Nanobody design against a transposase IS30-like HTH domain

The binder covers a patch of helices and loops on the transposase IS30-like HTH domain-containing protein from Agathobacter. The helices offer leucine, isoleucine, tyrosine and arginine side chains. One neighboring loop runs through lysine and serine, and another carries two acidic residues and exposed backbone. The binder is a nanobody (VHH) of 118 residues, numbered sequentially along the chain rather than by an antibody scheme.

Target sequence: MYISRKYKTVTYENRCQIQEMLKNNKSITIMEVAEKMKFEYSTIYREIRRGTNEDGVYDAQYAQKQYEISMNNRGRKERVLDKNTAMYKFLRQKLIDECVSPQTALDELKKSGIKTDEQYPSKALLYRMMRRGDFE

Starting nanobody: EVQLVESGGGLVQPGGSLRLSCAASDYTFDEYNMGWYRQAPGKGREFVAAIYINGRTKYADSVKGRFTISRDNSKNTVYLQMNSLRAEDTAVYYCAADYYSSVEPLYWGQGTQVTVSS

Predicted starting complex, target first:
Amino acid sequence: MYISRKYKTVTYENRCQIQEMLKNNKSITIMEVAEKMKFEYSTIYREIRRGTNEDGVYDAQYAQKQYEISMNNRGRKERVLDKNTAMYKFLRQKLIDECVSPQTALDELKKSGIKTDEQYPSKALLYRMMRRGDFE
Amino acid sequence: EVQLVESGGGLVQPGGSLRLSCAASDYTFDEYNMGWYRQAPGKGREFVAAIYINGRTKYADSVKGRFTISRDNSKNTVYLQMNSLRAEDTAVYYCAADYYSSVEPLYWGQGTQVTVSS
């Protein structure tokens, strides 16, 4: 059994293949595309709707752009701090090595003088990260 | 095979309105781009309006603001609401269906006559 996330994602290469199938057979059905590419019918149906441009033609580059826009709009993903930054290393030292509270760690971060181009994590995010083991 | 049957044509005075309907056969209507084309006497067939699988629409410049295309997938029907009709809108109107690979329709209806005359 394979991981469903890996096989449910239509890639740009898949979009190019769909585009070529449609160009080479003007009457090919959505069901036939789905069967040939080993996707579910509904996946190809949604993909065709996503990729149909203002001229009514499926275009792989247009579809890819619409997919990427959709992923950005799909609600907030859980933030993951970059482990290679001074901010992450400071917070890990405070939370894990020194066992201070998230609020105390944030207060000390503000006083530290560490340059931060990133938004400070919220106290709530730090508690979730500790629970998930993100600092281990 | 998809069969397309137009209705709603007729004689109307300038400035009047008509609503054309196109009923599709028991095929998978919701998978098609649908459109309307027209052909005036002695002229070639020209694009009027389209509504795509994703609901986007496109109109010829000559009809923008006067004509509205819509579809009802539960009834397998596409409509063309024609307002502010002019003599130059006189033509046989054809319903058309296509897939997403080209701008050339695969299937055509038989046509319905629209005549705009005083």

All structures here are computed, and each change in binding reflects how a prediction model scores the variant's interface, not a measurement. Every step mutates the working design, meaning the best design so far, and is compared with it.

Step 1. The binder takes two CDR3 mutations, Tyr99→Trp and Tyr100→Phe. Tyr99 rests on target Ser27, while Tyr100 lies against target Leu22, Ile30 and Ile48 and shares a backbone hydrogen bond with target Tyr58. The pair is expected to reduce affinity sharply and is dropped. The model cannot place the variant reliably, so there are no new contacts to read. Either the larger ring at 99 or the missing hydroxyl at 100 could be responsible.

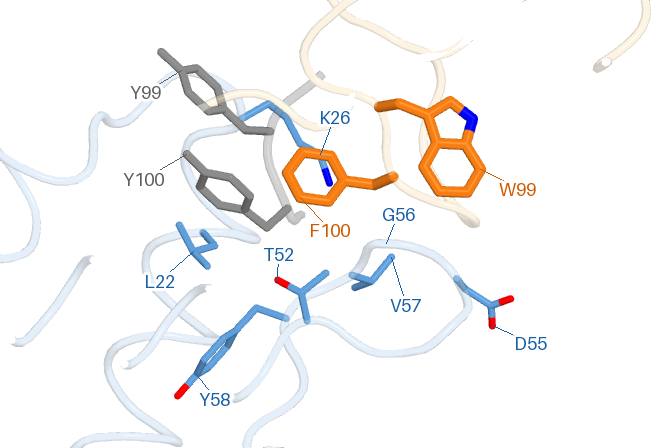
Tyr99→Trp and Tyr100→Phe laid onto the earlier pose near target Leu22, Lys26 and Tyr58, with old side chains gray, new ones orange and target residues blue. Each close-up shows one of several predicted models, with close polar atoms joined by dashes; a bond that most other predictions lack is treated as absent in the text.

Step 2. Ile53→Val in CDR2 comes with Val103→Leu in CDR3. Binder Ile53 sits among target Tyr45, Ile48, Arg49 and Thr52, and its backbone hydrogen-bonds to Arg49. Val103 only grazes target Asp55 and Val57. The variant is far inferior by the score, and no dependable binding mode emerges. Valine is one carbon shorter and may underfill the site at 53, though the leucine could also contribute.

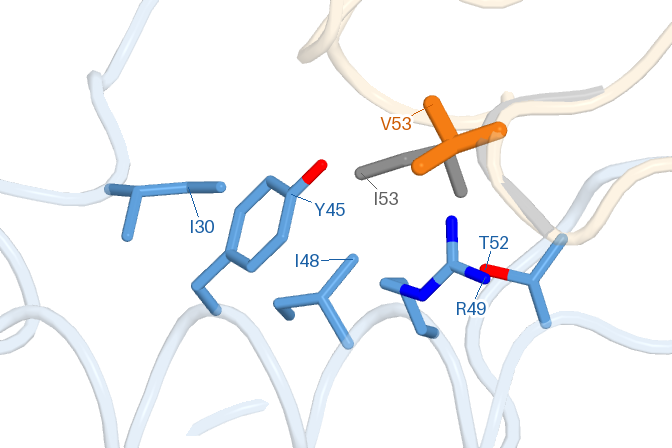
Ile53→Val laid onto the earlier pose, among target Tyr45, Ile48, Arg49 and Thr52.

Step 3. Asp30→Val changes a CDR1 residue that just reaches target Tyr45. The calculation favors this mutation, and it enters the working design. Valine touches Tyr45 just as lightly, so the contacts do not explain the gain. Possibly a nonpolar side chain costs less to place beside an aromatic ring than a carboxylate, which prefers to stay hydrated.

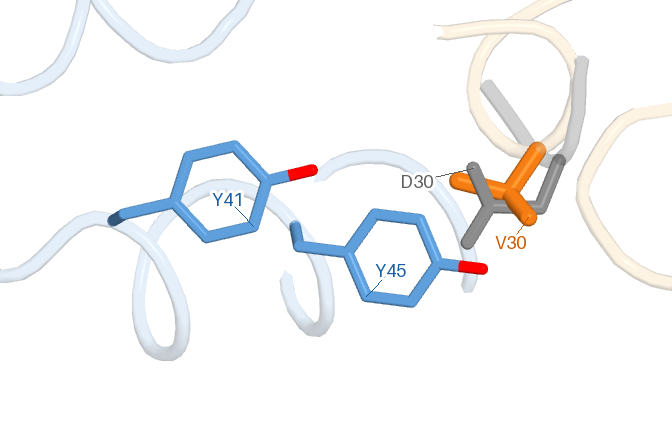
Asp30→Val with target Tyr41 and Tyr45.

Step 4. Ser101→Asn alters CDR3. Binder Ser101 meets target Leu22 and Lys26 in the starting model, but in the current one it merely brushes target Gly56 and Val57. Predicted affinity is essentially unchanged, so serine stays. Asparagine keeps those faint contacts and adds another with target Lys26. A position this loosely engaged probably has room for either small polar residue.

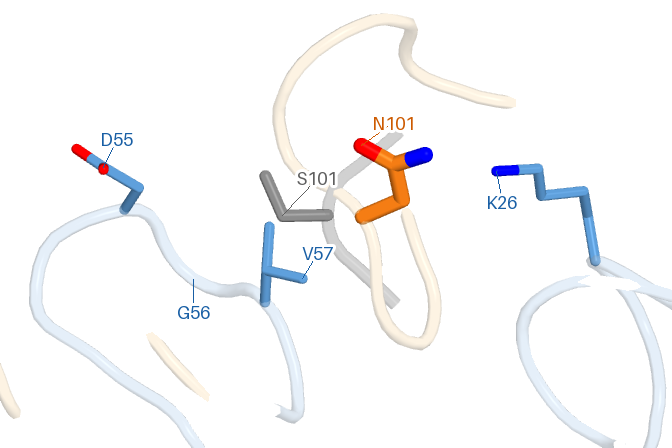
Ser101→Asn near target Lys26, Gly56 and Val57.

Step 5. Ile53→Thr, on its own, replaces the binder side chain nestled among target Tyr45, Ile48, Arg49 and Thr52. The result is expected to be a much weaker binder and is set aside. Its position on the target is uncertain. Threonine keeps isoleucine's branching but is shorter and carries a hydroxyl, which likely makes it a poor filler for a site lined largely with carbon.

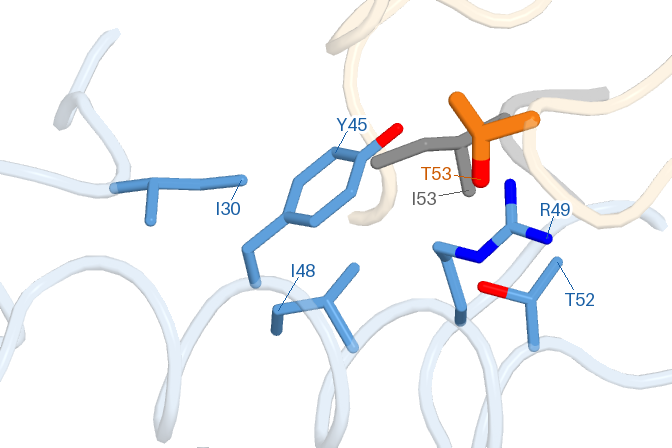
Ile53→Thr beside target Tyr45, Ile48, Arg49 and Thr52.

Step 6. Asn54→Ser moves to the next CDR2 position. Binder Asn54 lies against target Arg49 and Thr52 and hydrogen-bonds to the backbone of both. The calculation strongly disfavors the mutation, and the variant has no well-defined pose. Serine can form hydrogen bonds too, but its short hydroxyl probably cannot bridge two backbone groups as the amide does.

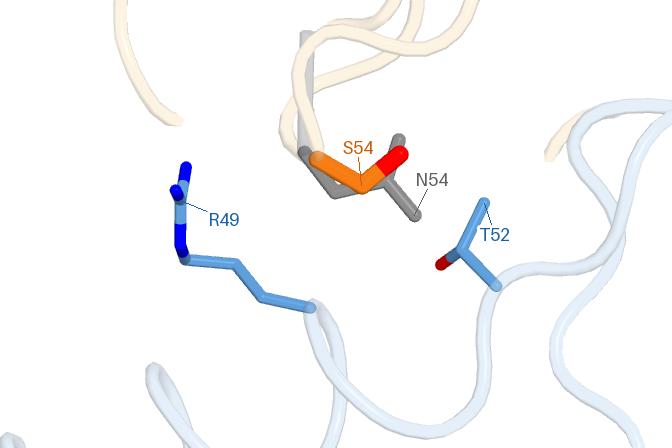
Ser54 from Asn54→Ser laid onto the earlier pose, with target Arg49 and Thr52.

Step 7. Asn54→Gly removes the binder side chain that reaches the backbone of target Arg49 and Thr52. A large drop in affinity is predicted, again without a trustworthy placement. Glycine readily adopts the turn conformations that asparagine often takes, so the result suggests that the amide itself matters, beyond any role in shaping the loop.

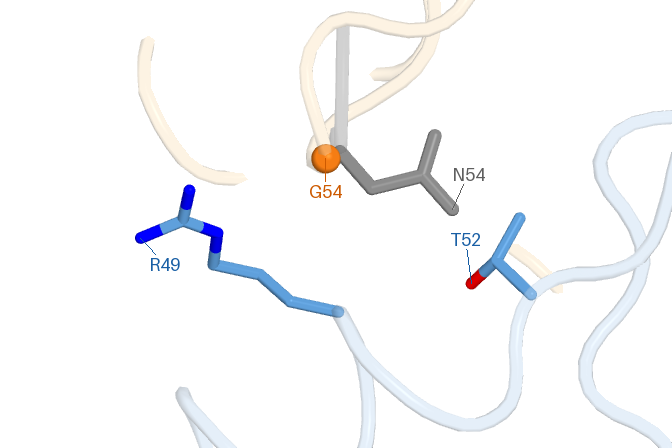
Asn54→Gly next to target Arg49 and Thr52.

Step 8. Tyr100→Asp puts an acid in CDR3. In the working design, binder Tyr100 leans on target Leu22 and Ile48 and hydrogen-bonds to the backbone of target Ile28. By the score, the variant is greatly inferior, and tyrosine is kept. No clear complex is predicted. A plausible reason is the cost of burying a negative charge near hydrophobic side chains.

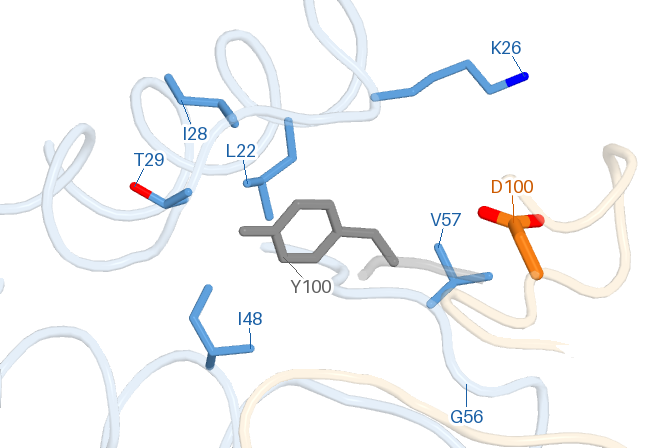
Tyr100→Asp laid onto the earlier pose, near target Leu22, Ile28 and Ile48.

Step 9. Ile53→Pro places a ring at the binder position that contacts target Tyr45, Ile48, Arg49 and Thr52. This is expected to reduce affinity severely, and the model settles on no convincing arrangement. Proline restricts the backbone, which here hydrogen-bonds to Arg49. Like valine and threonine, it also lacks isoleucine's reach, so underfilling is an explanation that fits all three.

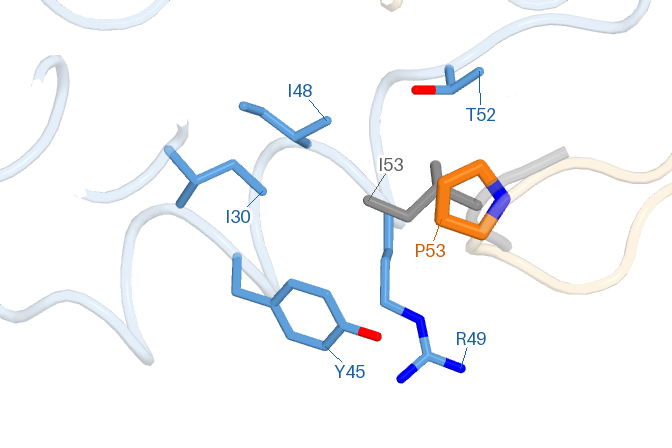
Ile53→Pro with target Tyr45, Ile48, Arg49 and Thr52.

Step 10. Tyr52→Ser in CDR2 is paired with Ser101→Gly in CDR3. Binder Tyr52 lies across target Thr52, Glu54, Asp55 and Gly56 and hydrogen-bonds to the Glu54 backbone, while Ser101 has only slight contact with target Gly56 and Val57. The double mutant is heavily disfavored by the calculation and cannot be positioned with confidence. Losing the broad ring seems the likelier cause, but glycine may also loosen CDR3, and this step cannot separate the two.

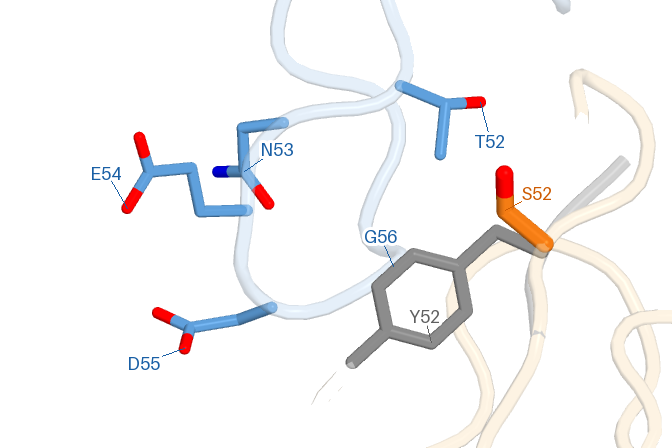
Tyr52→Ser laid onto the earlier pose, along the target loop from Thr52 to Gly56.

Step 11. Tyr100→Asp now accompanies Leu106→Met, both in CDR3. Binder Tyr100 contacts target Leu22, Ile28 and Ile48, and Leu106 rests against target Lys26 and Ser27. The variant is expected to be a far weaker binder, with no reliable pose. Aspartate alone gives a similar result, so all that can be said of methionine is that it does not compensate.

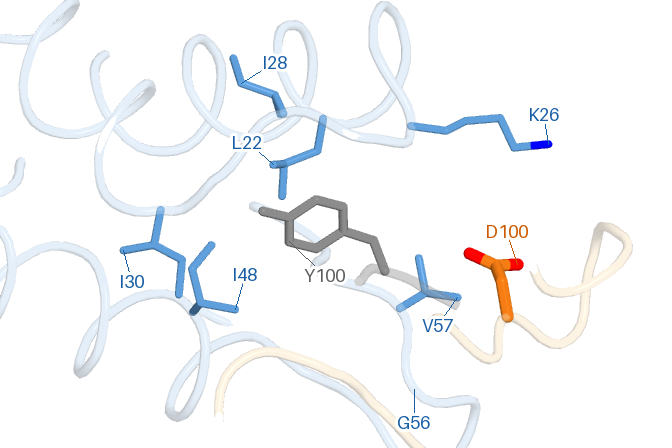
Tyr100→Asp laid onto the earlier pose, with target Leu22, Lys26, Ile28 and Ile48.

Step 12. Asn54→Lys swaps the binder amide bonded to the backbone of target Arg49 and Thr52 for a long, positive side chain. The score ranks it far below the working design, and its placement is unresolved. Lysine may be repelled by Arg49. The simpler inference, which also covers serine and glycine, is that it cannot reproduce asparagine's compact pair of hydrogen bonds.

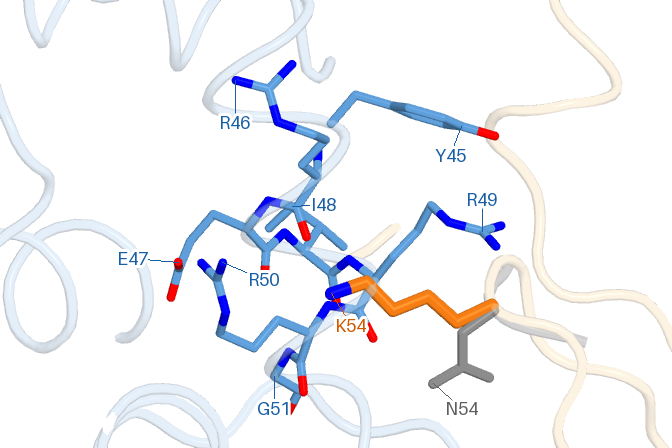
Asn54→Lys laid onto the earlier pose, beside the target stretch from Tyr45 to Gly51.

Step 13. Asn54→Tyr and Tyr100→Asp change CDR2 and CDR3 together. The old binder residues contact target Arg49 and Thr52, and target Leu22, Ile28 and Ile48, respectively. The combination is expected to reduce affinity greatly and yields no credible complex. Since Asp100 is enough to do that, little is learned about tyrosine at 54. The working design still differs from the start only by Val30.

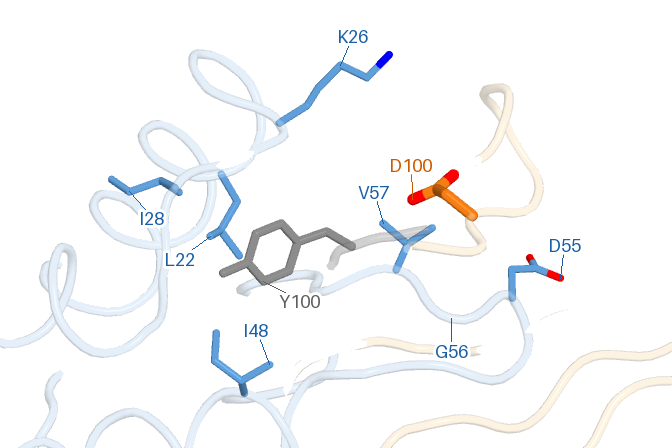
Tyr100→Asp laid onto the earlier pose, near target Leu22, Ile28, Ile48 and Val57.

Step 14. Tyr100→Ser trades the binder ring that touches target Leu22 and Ile48, and bonds to the Ile28 backbone, for a small hydroxyl. The mutation is expected to enhance affinity and is carried forward. Ser100 hydrogen-bonds to target Thr52, contacts target Val57 and Tyr58, and pairs backbone to backbone with Tyr58, as Tyr100 does in the starting model. Binder Ser101 and Ser102 now reach target Lys26, Ser101 with a hydrogen bond to its backbone, while binder Asn54 loses its packing against Thr52. A small, neutral side chain apparently lets CDR3 settle against the target's loops. This suggests that aspartate's drawback is its charge rather than the loss of the ring.

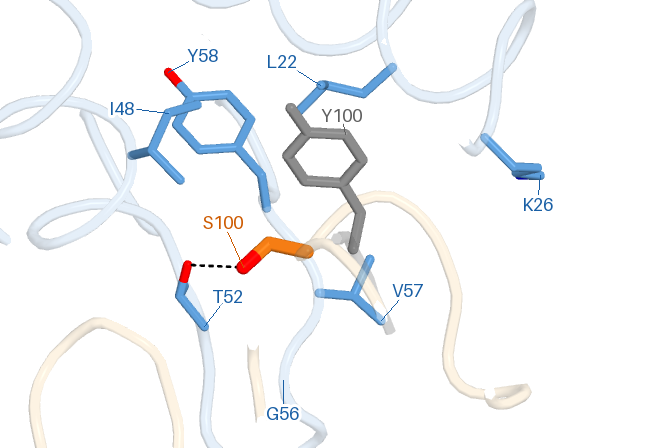
Tyr100→Ser with target Leu22, Thr52, Val57 and Tyr58.

Step 15. Tyr99→Arg and Val103→Gly both alter CDR3. Binder Tyr99 touches only target Ser27, and Val103 skims target Asp55 and Val57. This variant is superior by the score and becomes the working design. Arg99 extends along target Ser27, Ile28 and Thr29 and hydrogen-bonds to the Ile28 backbone, whereas Gly103 makes no lasting contact. Binder Ser100 releases target Val57, and the Ser101 hydrogen bond and Ser102 contact with target Lys26 disappear. Arginine's length and hydrogen-bond donors plausibly suit the exposed backbone, but glycine may help the loop adjust, so the gain belongs to the pair.

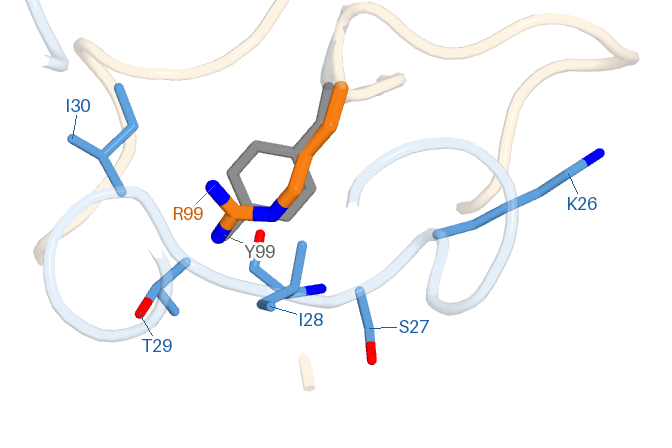
Tyr99→Arg along target Ser27, Ile28 and Thr29.

Step 16. Tyr52→Asn replaces the binder ring that now covers target Glu54, Asp55 and Gly56 and bonds to the Glu54 backbone. The variant is expected to be a weaker binder, so tyrosine remains. Asn52 instead contacts target Thr52 and hydrogen-bonds to the backbone of target Asn53. Binder Asn33 gains packing on target Gly56, and binder Asn54 a bond to target Arg49. However, binder Ile53 leaves target Tyr45, Asn54 loses its bond to the target Thr52 backbone, and binder Arg56 no longer packs against target Glu54. The ring probably both covers the acidic loop and holds the rest of CDR2 in place, which would also fit step 10.

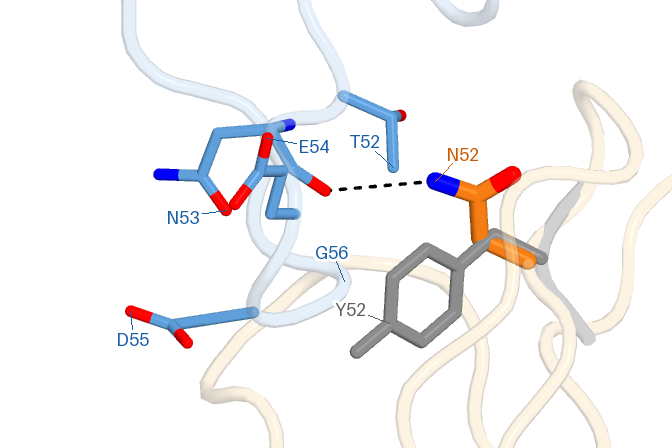
Tyr52→Asn beside the target loop from Thr52 to Gly56.

Step 17. Glu31→Ile changes a CDR1 residue that rests on target Ile30 and hydrogen-bonds to its backbone and to target Tyr41. The calculation disfavors the mutation by a wide margin, and glutamate is retained. Ile31 makes no consistent contact. Binder Phe29, Val30 and Asn54 pick up packing on target Thr29, Ile30 and Thr52, respectively, but binder Arg99 loses target Thr29, and binder Ser100 loses its hydrogen bonds to target Thr52 and Tyr58. The carboxylate appears to be a polar anchor whose removal shifts the binder enough to disturb CDR3.

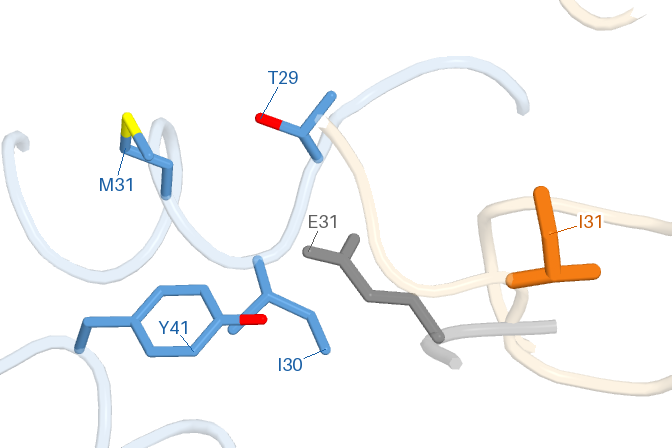
Glu31→Ile with target Thr29, Ile30, Met31 and Tyr41.

The best design overall is the one from step 15, carrying Asp30→Val, Tyr99→Arg, Tyr100→Ser and Val103→Gly. It is expected to be a much stronger binder than the starting nanobody, and its interface is predicted with confidence.

Final nanobody: EVQLVESGGGLVQPGGSLRLSCAASDYTFVEYNMGWYRQAPGKGREFVAAIYINGRTKYADSVKGRFTISRDNSKNTVYLQMNSLRAEDTAVYYCAADRSSSGEPLYWGQGTQVTVSS

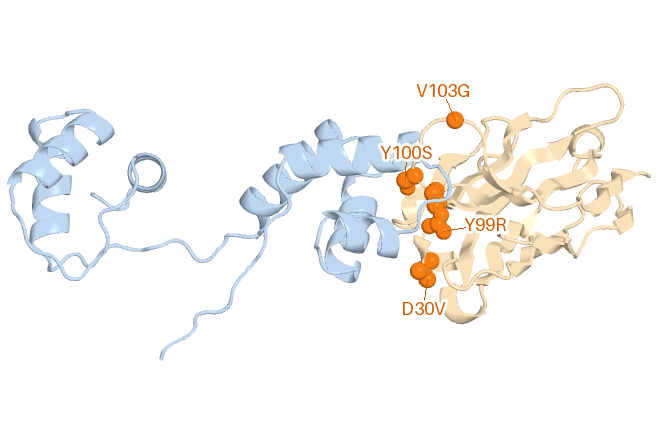
The whole final complex, with the target pale blue, the binder pale orange and the side chains that differ from the start as orange spheres.

On this target, the predictions favor an interface built around binder positions 52 to 54 in CDR2: a tyrosine over the target's Glu54–Gly56 loop, an isoleucine filling the site among target Tyr45, Ile48, Arg49 and Thr52, and an asparagine bonding to the backbone of the last two. Binder Asn33, Arg56 and Lys58 add polar contacts with target Gly56, Tyr62 and Asp55, respectively, though none is tested by mutation.

In CDR1, the predictions favor glutamate at 31 for its hydrogen bonds to target Ile30 and Tyr41, and valine at 30, which in the final model packs against target Tyr45. In CDR3, they favor a small, neutral hydroxyl at 100, facing target Thr52 and Tyr58, and arginine at 99 along target Ser27–Thr29, together with glycine at 103. Binder position 101 accepts serine or asparagine in the one design where they are compared. The changes to avoid, by these calculations, are a smaller residue at 52 or 53, loss of the amide at 54, a hydrophobic replacement for Glu31 and a negative charge at 100.